Q: The target is a LysR family transcriptional regulator from Lactobacillus, possibly just one domain of it.

Target sequence: MDLKPKRMITMEINKLKTFVELASTLSFSETAANLFINQSSVSKQIKSLERELNCELFIRSNRQVRMTEYAKILFPAAQKIIKLNDQALSDLRNCIQDRYDKIIIGVLPIFWNYSFFDQISSFKR

Starting nanobody, numbered sequentially along the chain: QVQLQESGGGLVQAGGSLRLSCAASGGTDSIYAMGWFRQAPGKEREFVAASNFVTGSTYYADSVRGRFTISRDNAKNTVYLEMNSLKPEDTAVYYCAAIAGSGGGIRDPELYDFWGQGTQVTVSS

The predicted pose of the binder on its target:
Amino acid sequence: MDLKPKRMITMEINKLKTFVELASTLSFSETAANLFINQSSVSKQIKSLERELNCELFIRSNRQVRMTEYAKILFPAAQKIIKLNDQALSDLRNCIQDRYDKIIIGVLPIFWNYSFFDQISSFKR
Amino acid sequence: QVQLQESGGGLVQAGGSLRLSCAASGGTDSIYAMGWFRQAPGKEREFVAASNFVTGSTYYADSVRGRFTISRDNAKNTVYLEMNSLKPEDTAVYYCAAIAGSGGGIRDPELYDFWGQGTQVTVSS
């Protein structure tokens, strides 16, 4: 049964963010405005996510948008995935910045002593 | 078991400014958004502003857009409401609220799971 070639399921972070934003506003137009993209892009990202997951996440009826039960299941998980992704990127950025700052401090003390002090002393006079 | 504590309310003259704070404690990992509602005597509770912790989006009632700014301290699960150009009609009890559930309309007070006790803001003419 389940030995068929696996279909790559890729829940791209941007599509998950679009999903969470739409779940928050229940408005395609507001979601598009908040994400700085057009409405058709929101619709395409949601449809792409629905196609990938093989389920509907939103129902549109007379300009009303509602979450399906599938969207209510996905929402807590999408939240955690997005938060963890953002945390991982932040931790890496902070680590990289700390190493950059140490390299700069190690290289600049000689430059600081001879060039920067002279400029500051002249300026302040 | 999330608890919300507001502070920063008070009396201010029209045209003045106030900053409200709301700190969340308890099981805060599940909070997806925090925001502010207000209720004047004899009126229904109305949405003021919210911050989506997952998408980074901020939301405002039309009556406060451009005058109020919501911001977040990620390290402390705290949101702030900077209220500028205050008007007598801004007089109300301001409630901090948080959503930790299955999503839905961020402007809908019925979907907020946790509420603070409220802080009085009074704007005199």

A: All binding outcomes here are predicted from computed models of the complex, not measured.

Q: The first mutant has leucine in place of Ile31 and phenylalanine in place of Tyr32 in CDR1, plus arginine in place of Ser57 in CDR2. Is it predicted to hold onto the target as well as before?

A: No, less well. Arg57 trades serine's hydrogen bond to the target's Glu21 for a salt bridge and reaches the target's Asn34, but the pose shifts. Position 31 loses its backbone hydrogen bond to the target's Lys83, and ring 32 slides from the target's Phe75 to Pro76. The binder's Val54 and Thr55 leave the target's Val20, and Thr55 stops hydrogen bonding to Glu21. The losses may outweigh the gains, though no single change can be blamed.

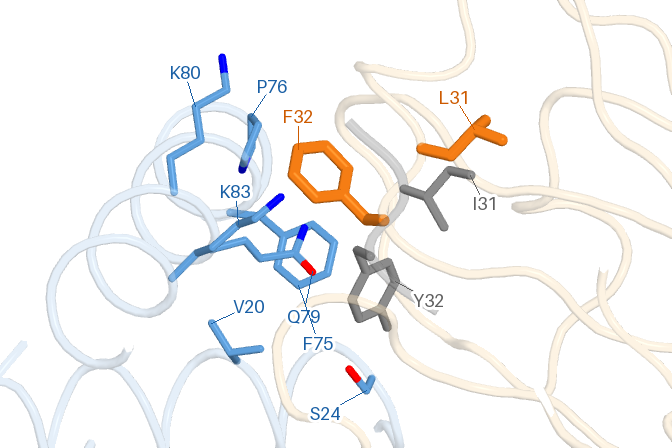
Phenylalanine in place of Tyr32 and leucine in place of Ile31, with old side chains gray, new ones orange, and target residues including Phe75, Gln79 and Lys83 blue. Dashes in these pictures mark polar contacts in a single prediction; the text follows the consensus of the predictions, so the two can differ.

Q: Does the modelled binder bind better with only asparagine in place of Ser57?

A: No, far worse. Serine's hydroxyl donates a hydrogen bond to the target's Glu21, while the mutant has no reliable pose. Asparagine can also donate, so the length and geometry of the donor probably matter.

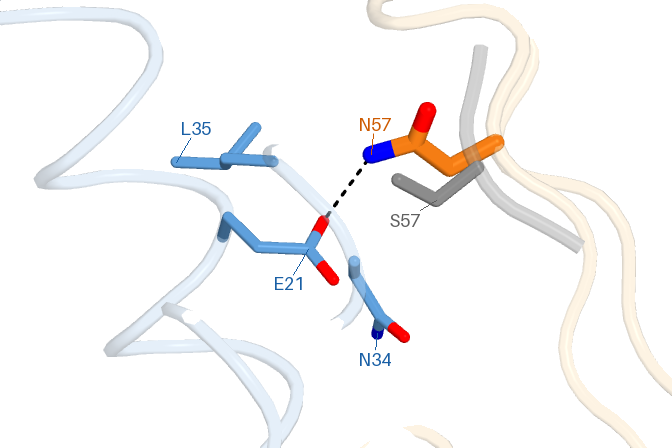
Asparagine in place of Ser57, with the target's Glu21, Asn34 and Leu35.

Q: What happens to predicted binding with aspartate in place of Thr55, phenylalanine in place of Tyr59 and alanine in place of Ser102?

A: It gets much weaker, with no convincing placement. In the parent sequence, CDR2's Thr55 and Tyr59 both hydrogen bond to the target's Glu21, while CDR3's Ser102 only grazes the target. Removing two donors and putting a negative charge beside a glutamate is a plausible cause, but the changes are not separated.

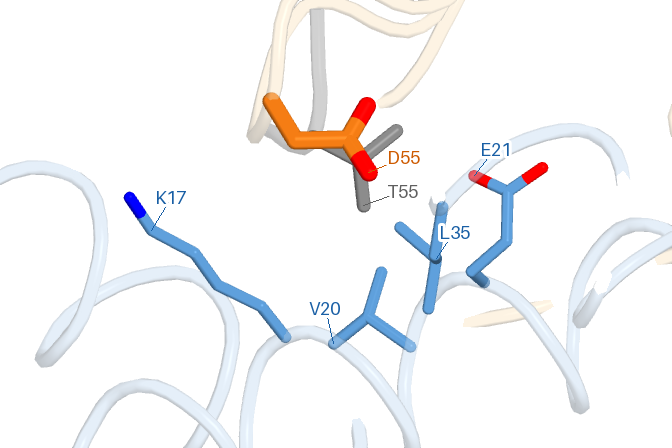
Aspartate in place of Thr55, laid onto the earlier design's pose, with the target's Lys17, Val20 and Glu21.

Q: Take three CDR3 changes: lysine in place of Ser102, valine in place of Ile106 and glutamine in place of Leu111. Is that a predicted upgrade over the parent sequence?

A: Yes, and this mutant becomes the parent sequence. Val106 keeps isoleucine's packing and backbone hydrogen bond with the target's Ser24. Lys102 only brushes the surface around the target's Phe75, and position 111 has no lasting contact either way. The binder's Gly104 even loses its backbone bond to the target's Ala23. The contacts don't explain the gain or single out a change.

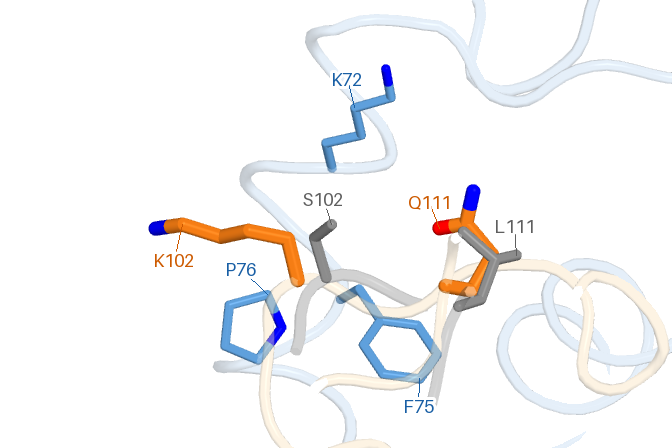
Lysine in place of Ser102 and glutamine in place of Leu111, with the target's Lys72, Phe75 and Pro76.

Q: Is the mutant with aspartate in place of Tyr59 predicted to bind more strongly?

A: No, more weakly. Tyrosine hydrogen bonds to the target's Glu21 and packs against Glu21 and Thr25. Aspartate does neither and sits near the target's Glu30, which loses its salt bridge with the binder's Arg107. Hydrogen bonds gained by the binder's Tyr32 and Gly105 apparently cannot offset the lost contacts and the likely repulsion.

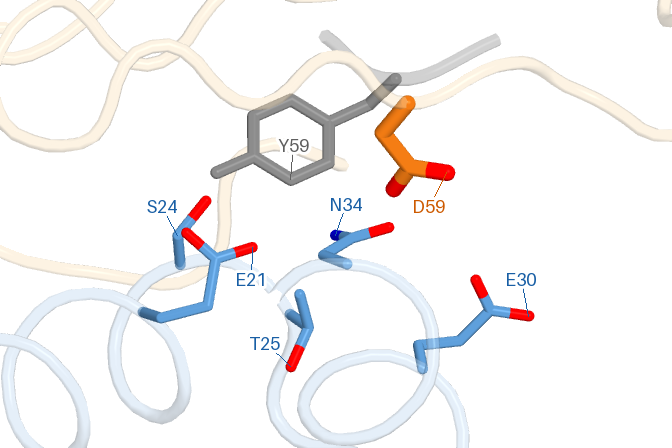
Aspartate in place of Tyr59, with the target's Glu21, Thr25 and Glu30.

Q: With asparagine in place of Val106, does the modelled binder hold on as well as before?

A: No, far less well. The backbone hydrogen bond to the target's Ser24 survives, but the packing against it goes. New contacts from the binder's Tyr32 and Tyr59, to the target's Lys83 and Asn34 respectively, don't rescue it. Isoleucine and valine both pack here, which suggests a need for a branched, nonpolar side chain.

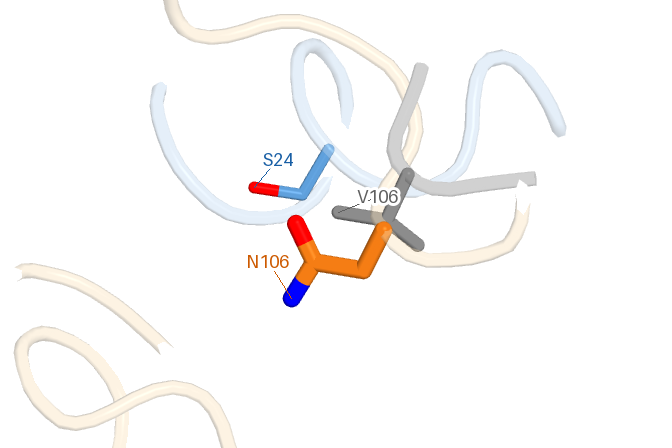
Asparagine in place of Val106, with the target's Ser24.

Q: Is binding predicted to be better with glycine in place of Ser57?

A: No, far worse. Without the hydroxyl, the hydrogen bond to the target's Glu21 is gone and only a faint contact remains. Together with the asparagine result, this suggests that a small donor fits best.

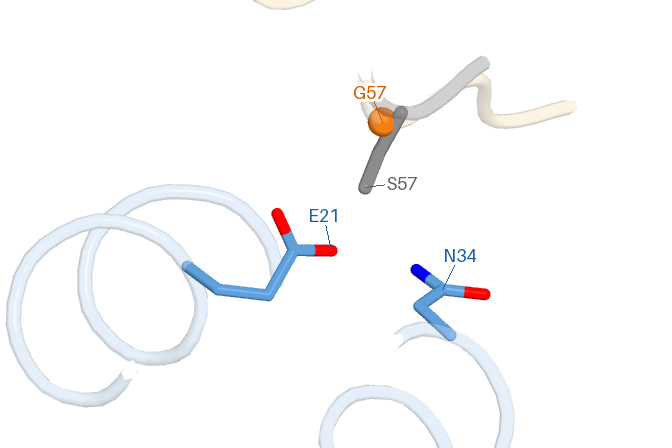
Glycine in place of Ser57, with the target's Glu21 and Asn34.

Q: What happens to computed binding if we go with serine in place of Tyr32?

A: It improves, so this is the new parent sequence. Here tyrosine hydrogen bonds to the target's Ser24 and packs against Phe75 and Gln79, whereas serine keeps only Phe75. In CDR3, however, Lys102 now rests against the target's Lys72, and Gly105 forms a backbone hydrogen bond with the target's Ala23. A smaller CDR1 residue may let the neighbouring loop settle better.

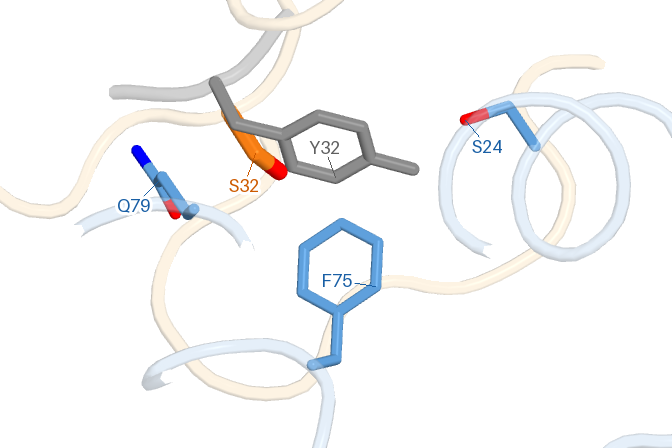
Serine in place of Tyr32, with the target's Ser24, Phe75 and Gln79.

Q: Is alanine in place of Gly105 an upgrade for predicted binding?

A: No, it's a large downgrade. Glycine makes the backbone bond to the target's Ala23, and with alanine the model finds no dependable pose. The methyl group may disturb that backbone arrangement while offering nothing in return.

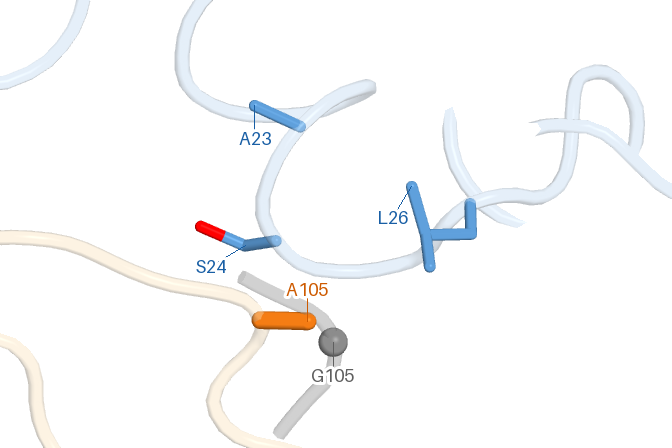
Alanine in place of Gly105, with the target's Ala23, Ser24 and Leu26.

Q: Is the mutant with arginine in place of Ser32 expected to bind more strongly?

A: No, much more weakly. Serine sits against the target's Phe75, but the arginine mutant has no trustworthy placement. A long, charged side chain probably suits this spot poorly, consistent with serine outdoing the larger tyrosine.

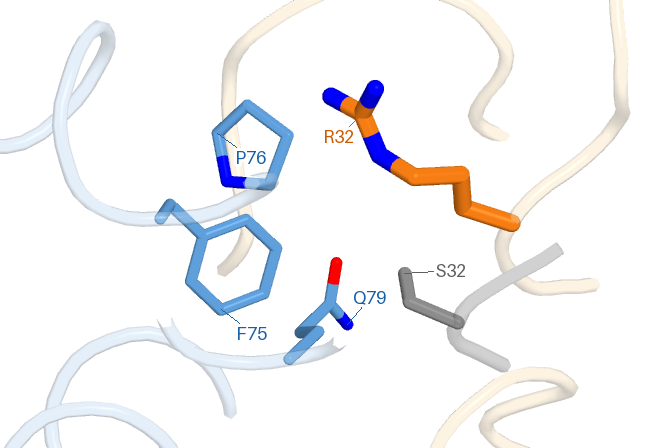
Arginine in place of Ser32, with the target's Phe75, Pro76 and Gln79.

Q: With proline in place of Tyr59, is the binder predicted to keep its hold?

A: No, it holds on far less well, and its pose is uncertain. Proline cannot supply tyrosine's hydrogen bond to the target's Glu21 or its broad ring against Glu21 and Thr25. Lacking a backbone NH, it may also distort the strand leaving CDR2.

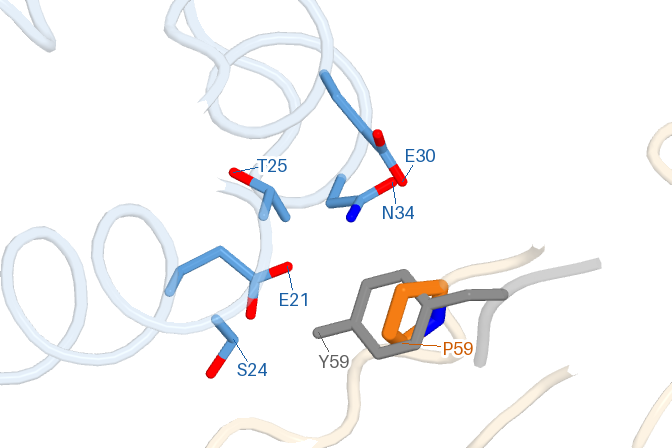
Proline in place of Tyr59, with the target's Glu21, Thr25 and Glu30.

Q: Does the modelled binder bind better with isoleucine in place of Gly105?

A: No, far worse. The backbone bond to the target's Ala23 dwindles to a glancing contact, and the binder's Lys102 leaves the target's Lys72. Like alanine, isoleucine seems to cost the glycine arrangement without providing a substitute.

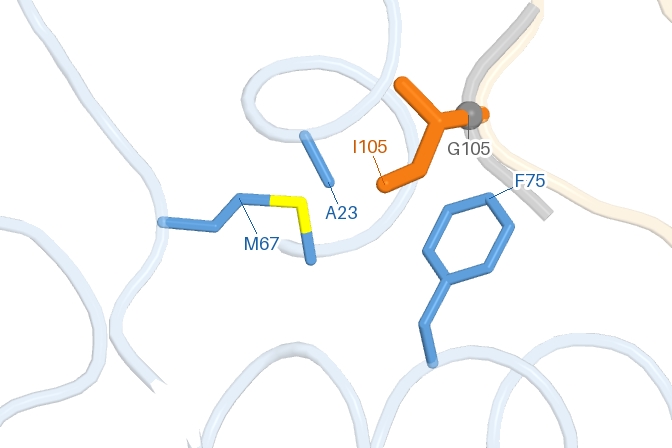
Isoleucine in place of Gly105, with the old binder laid onto the new pose beside the target's Ala23, Met67 and Phe75.

Q: What happens to predicted binding with aspartate in place of Tyr59, now that the parent sequence carries Ser32?

A: It gets much weaker, and this time no reliable pose emerges. Tyrosine's contacts with the target's Glu21 and Thr25 are again given up, and a carboxylate probably fares badly near both Glu21 and Glu30.

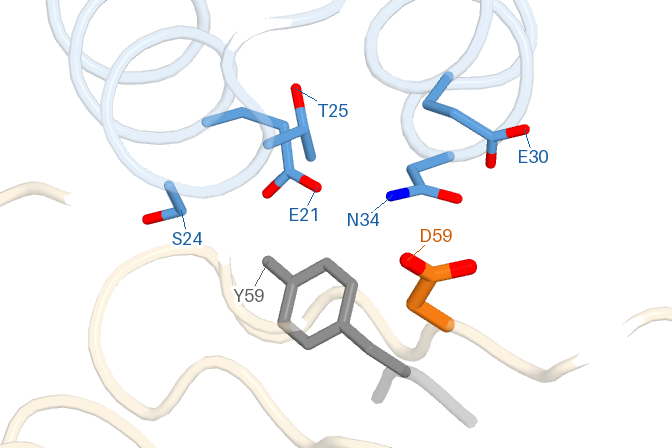
Aspartate in place of Tyr59, with the target's Glu21, Thr25 and Glu30.

Q: Is aspartate in place of Gly101, in CDR3, a predicted upgrade?

A: No, it's a sideways move, and the parent sequence stays. Either residue only skims the target's Phe75, Pro76 and Gln79. Nearby backbone bonds reshuffle: the binder's Ser30 takes over the target's Gln79 from Ile31, which turns to the target's Lys83, and Gly104 takes over the target's Ala23 from Gly105. The binder's Lys102 also leaves the target's Lys72. These exchanges appear roughly to cancel.

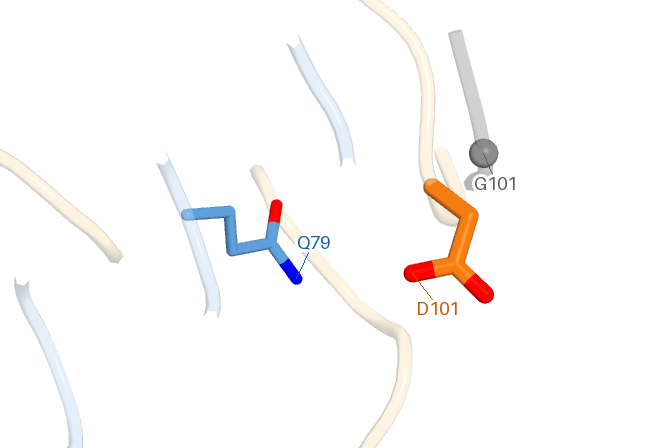
Aspartate in place of Gly101, with the target's Gln79.

Q: Is the mutant with lysine in place of Gly105 predicted to bind more strongly?

A: Yes, and it becomes the parent sequence. The backbone bond to the target's Ala23 gives way to packing against the target's Leu26. That comes despite the binder's Tyr59 and Lys102 losing contact with the target's Thr25 and Lys72 respectively. Lysine's long, flexible chain may reach a nonpolar surface that alanine and isoleucine cannot, while leaving its charge in water.

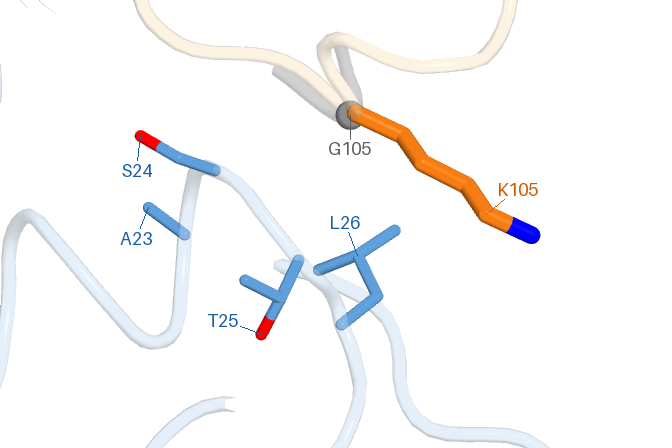
Lysine in place of Gly105, with the target's Ala23, Ser24 and Leu26.

Q: Which design is best overall?

A: That last mutant, which carries Ser32, Lys102, Lys105, Val106 and Gln111. It is predicted to bind far better than the starting nanobody, with a confidently modelled interface.

Final sequence: QVQLQESGGGLVQAGGSLRLSCAASGGTDSISAMGWFRQAPGKEREFVAASNFVTGSTYYADSVRGRFTISRDNAKNTVYLEMNSLKPEDTAVYYCAAIAGKGGKVRDPEQYDFWGQGTQVTVSS

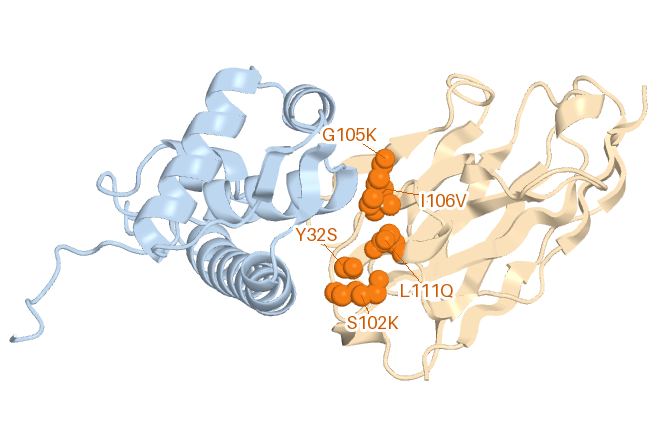
The whole final complex, with the target pale blue, the binder pale orange and side chains that differ from the start as orange spheres.

Q: What does this target want from a binder?

A: The predictions favor hydroxyl donors from the binder's Thr55, Ser57 and Tyr59 gathered around the target's Glu21. Beside them, the binder's Val54 packs against the target's Val20, Gln79 and Ile82, and its Asn52 hydrogen bonds to the target's Ser24, though neither is varied here.

In CDR3, they favor a branched, nonpolar residue at 106 against the target's Ser24 and lysine at 105 reaching the target's Leu26, with Arg107 retained opposite the target's Glu30. In CDR1, they favor a small serine at 32 against the target's Phe75, while the backbone at 30 and 31 bonds to the target's Gln79.

They argue against aspartate or proline at binder position 59, asparagine or glycine at 57, asparagine at 106, arginine at 32, and alanine or isoleucine at 105. Above all, they favor keeping the donors around the target's Glu21 and keeping negative charge away from that acidic patch.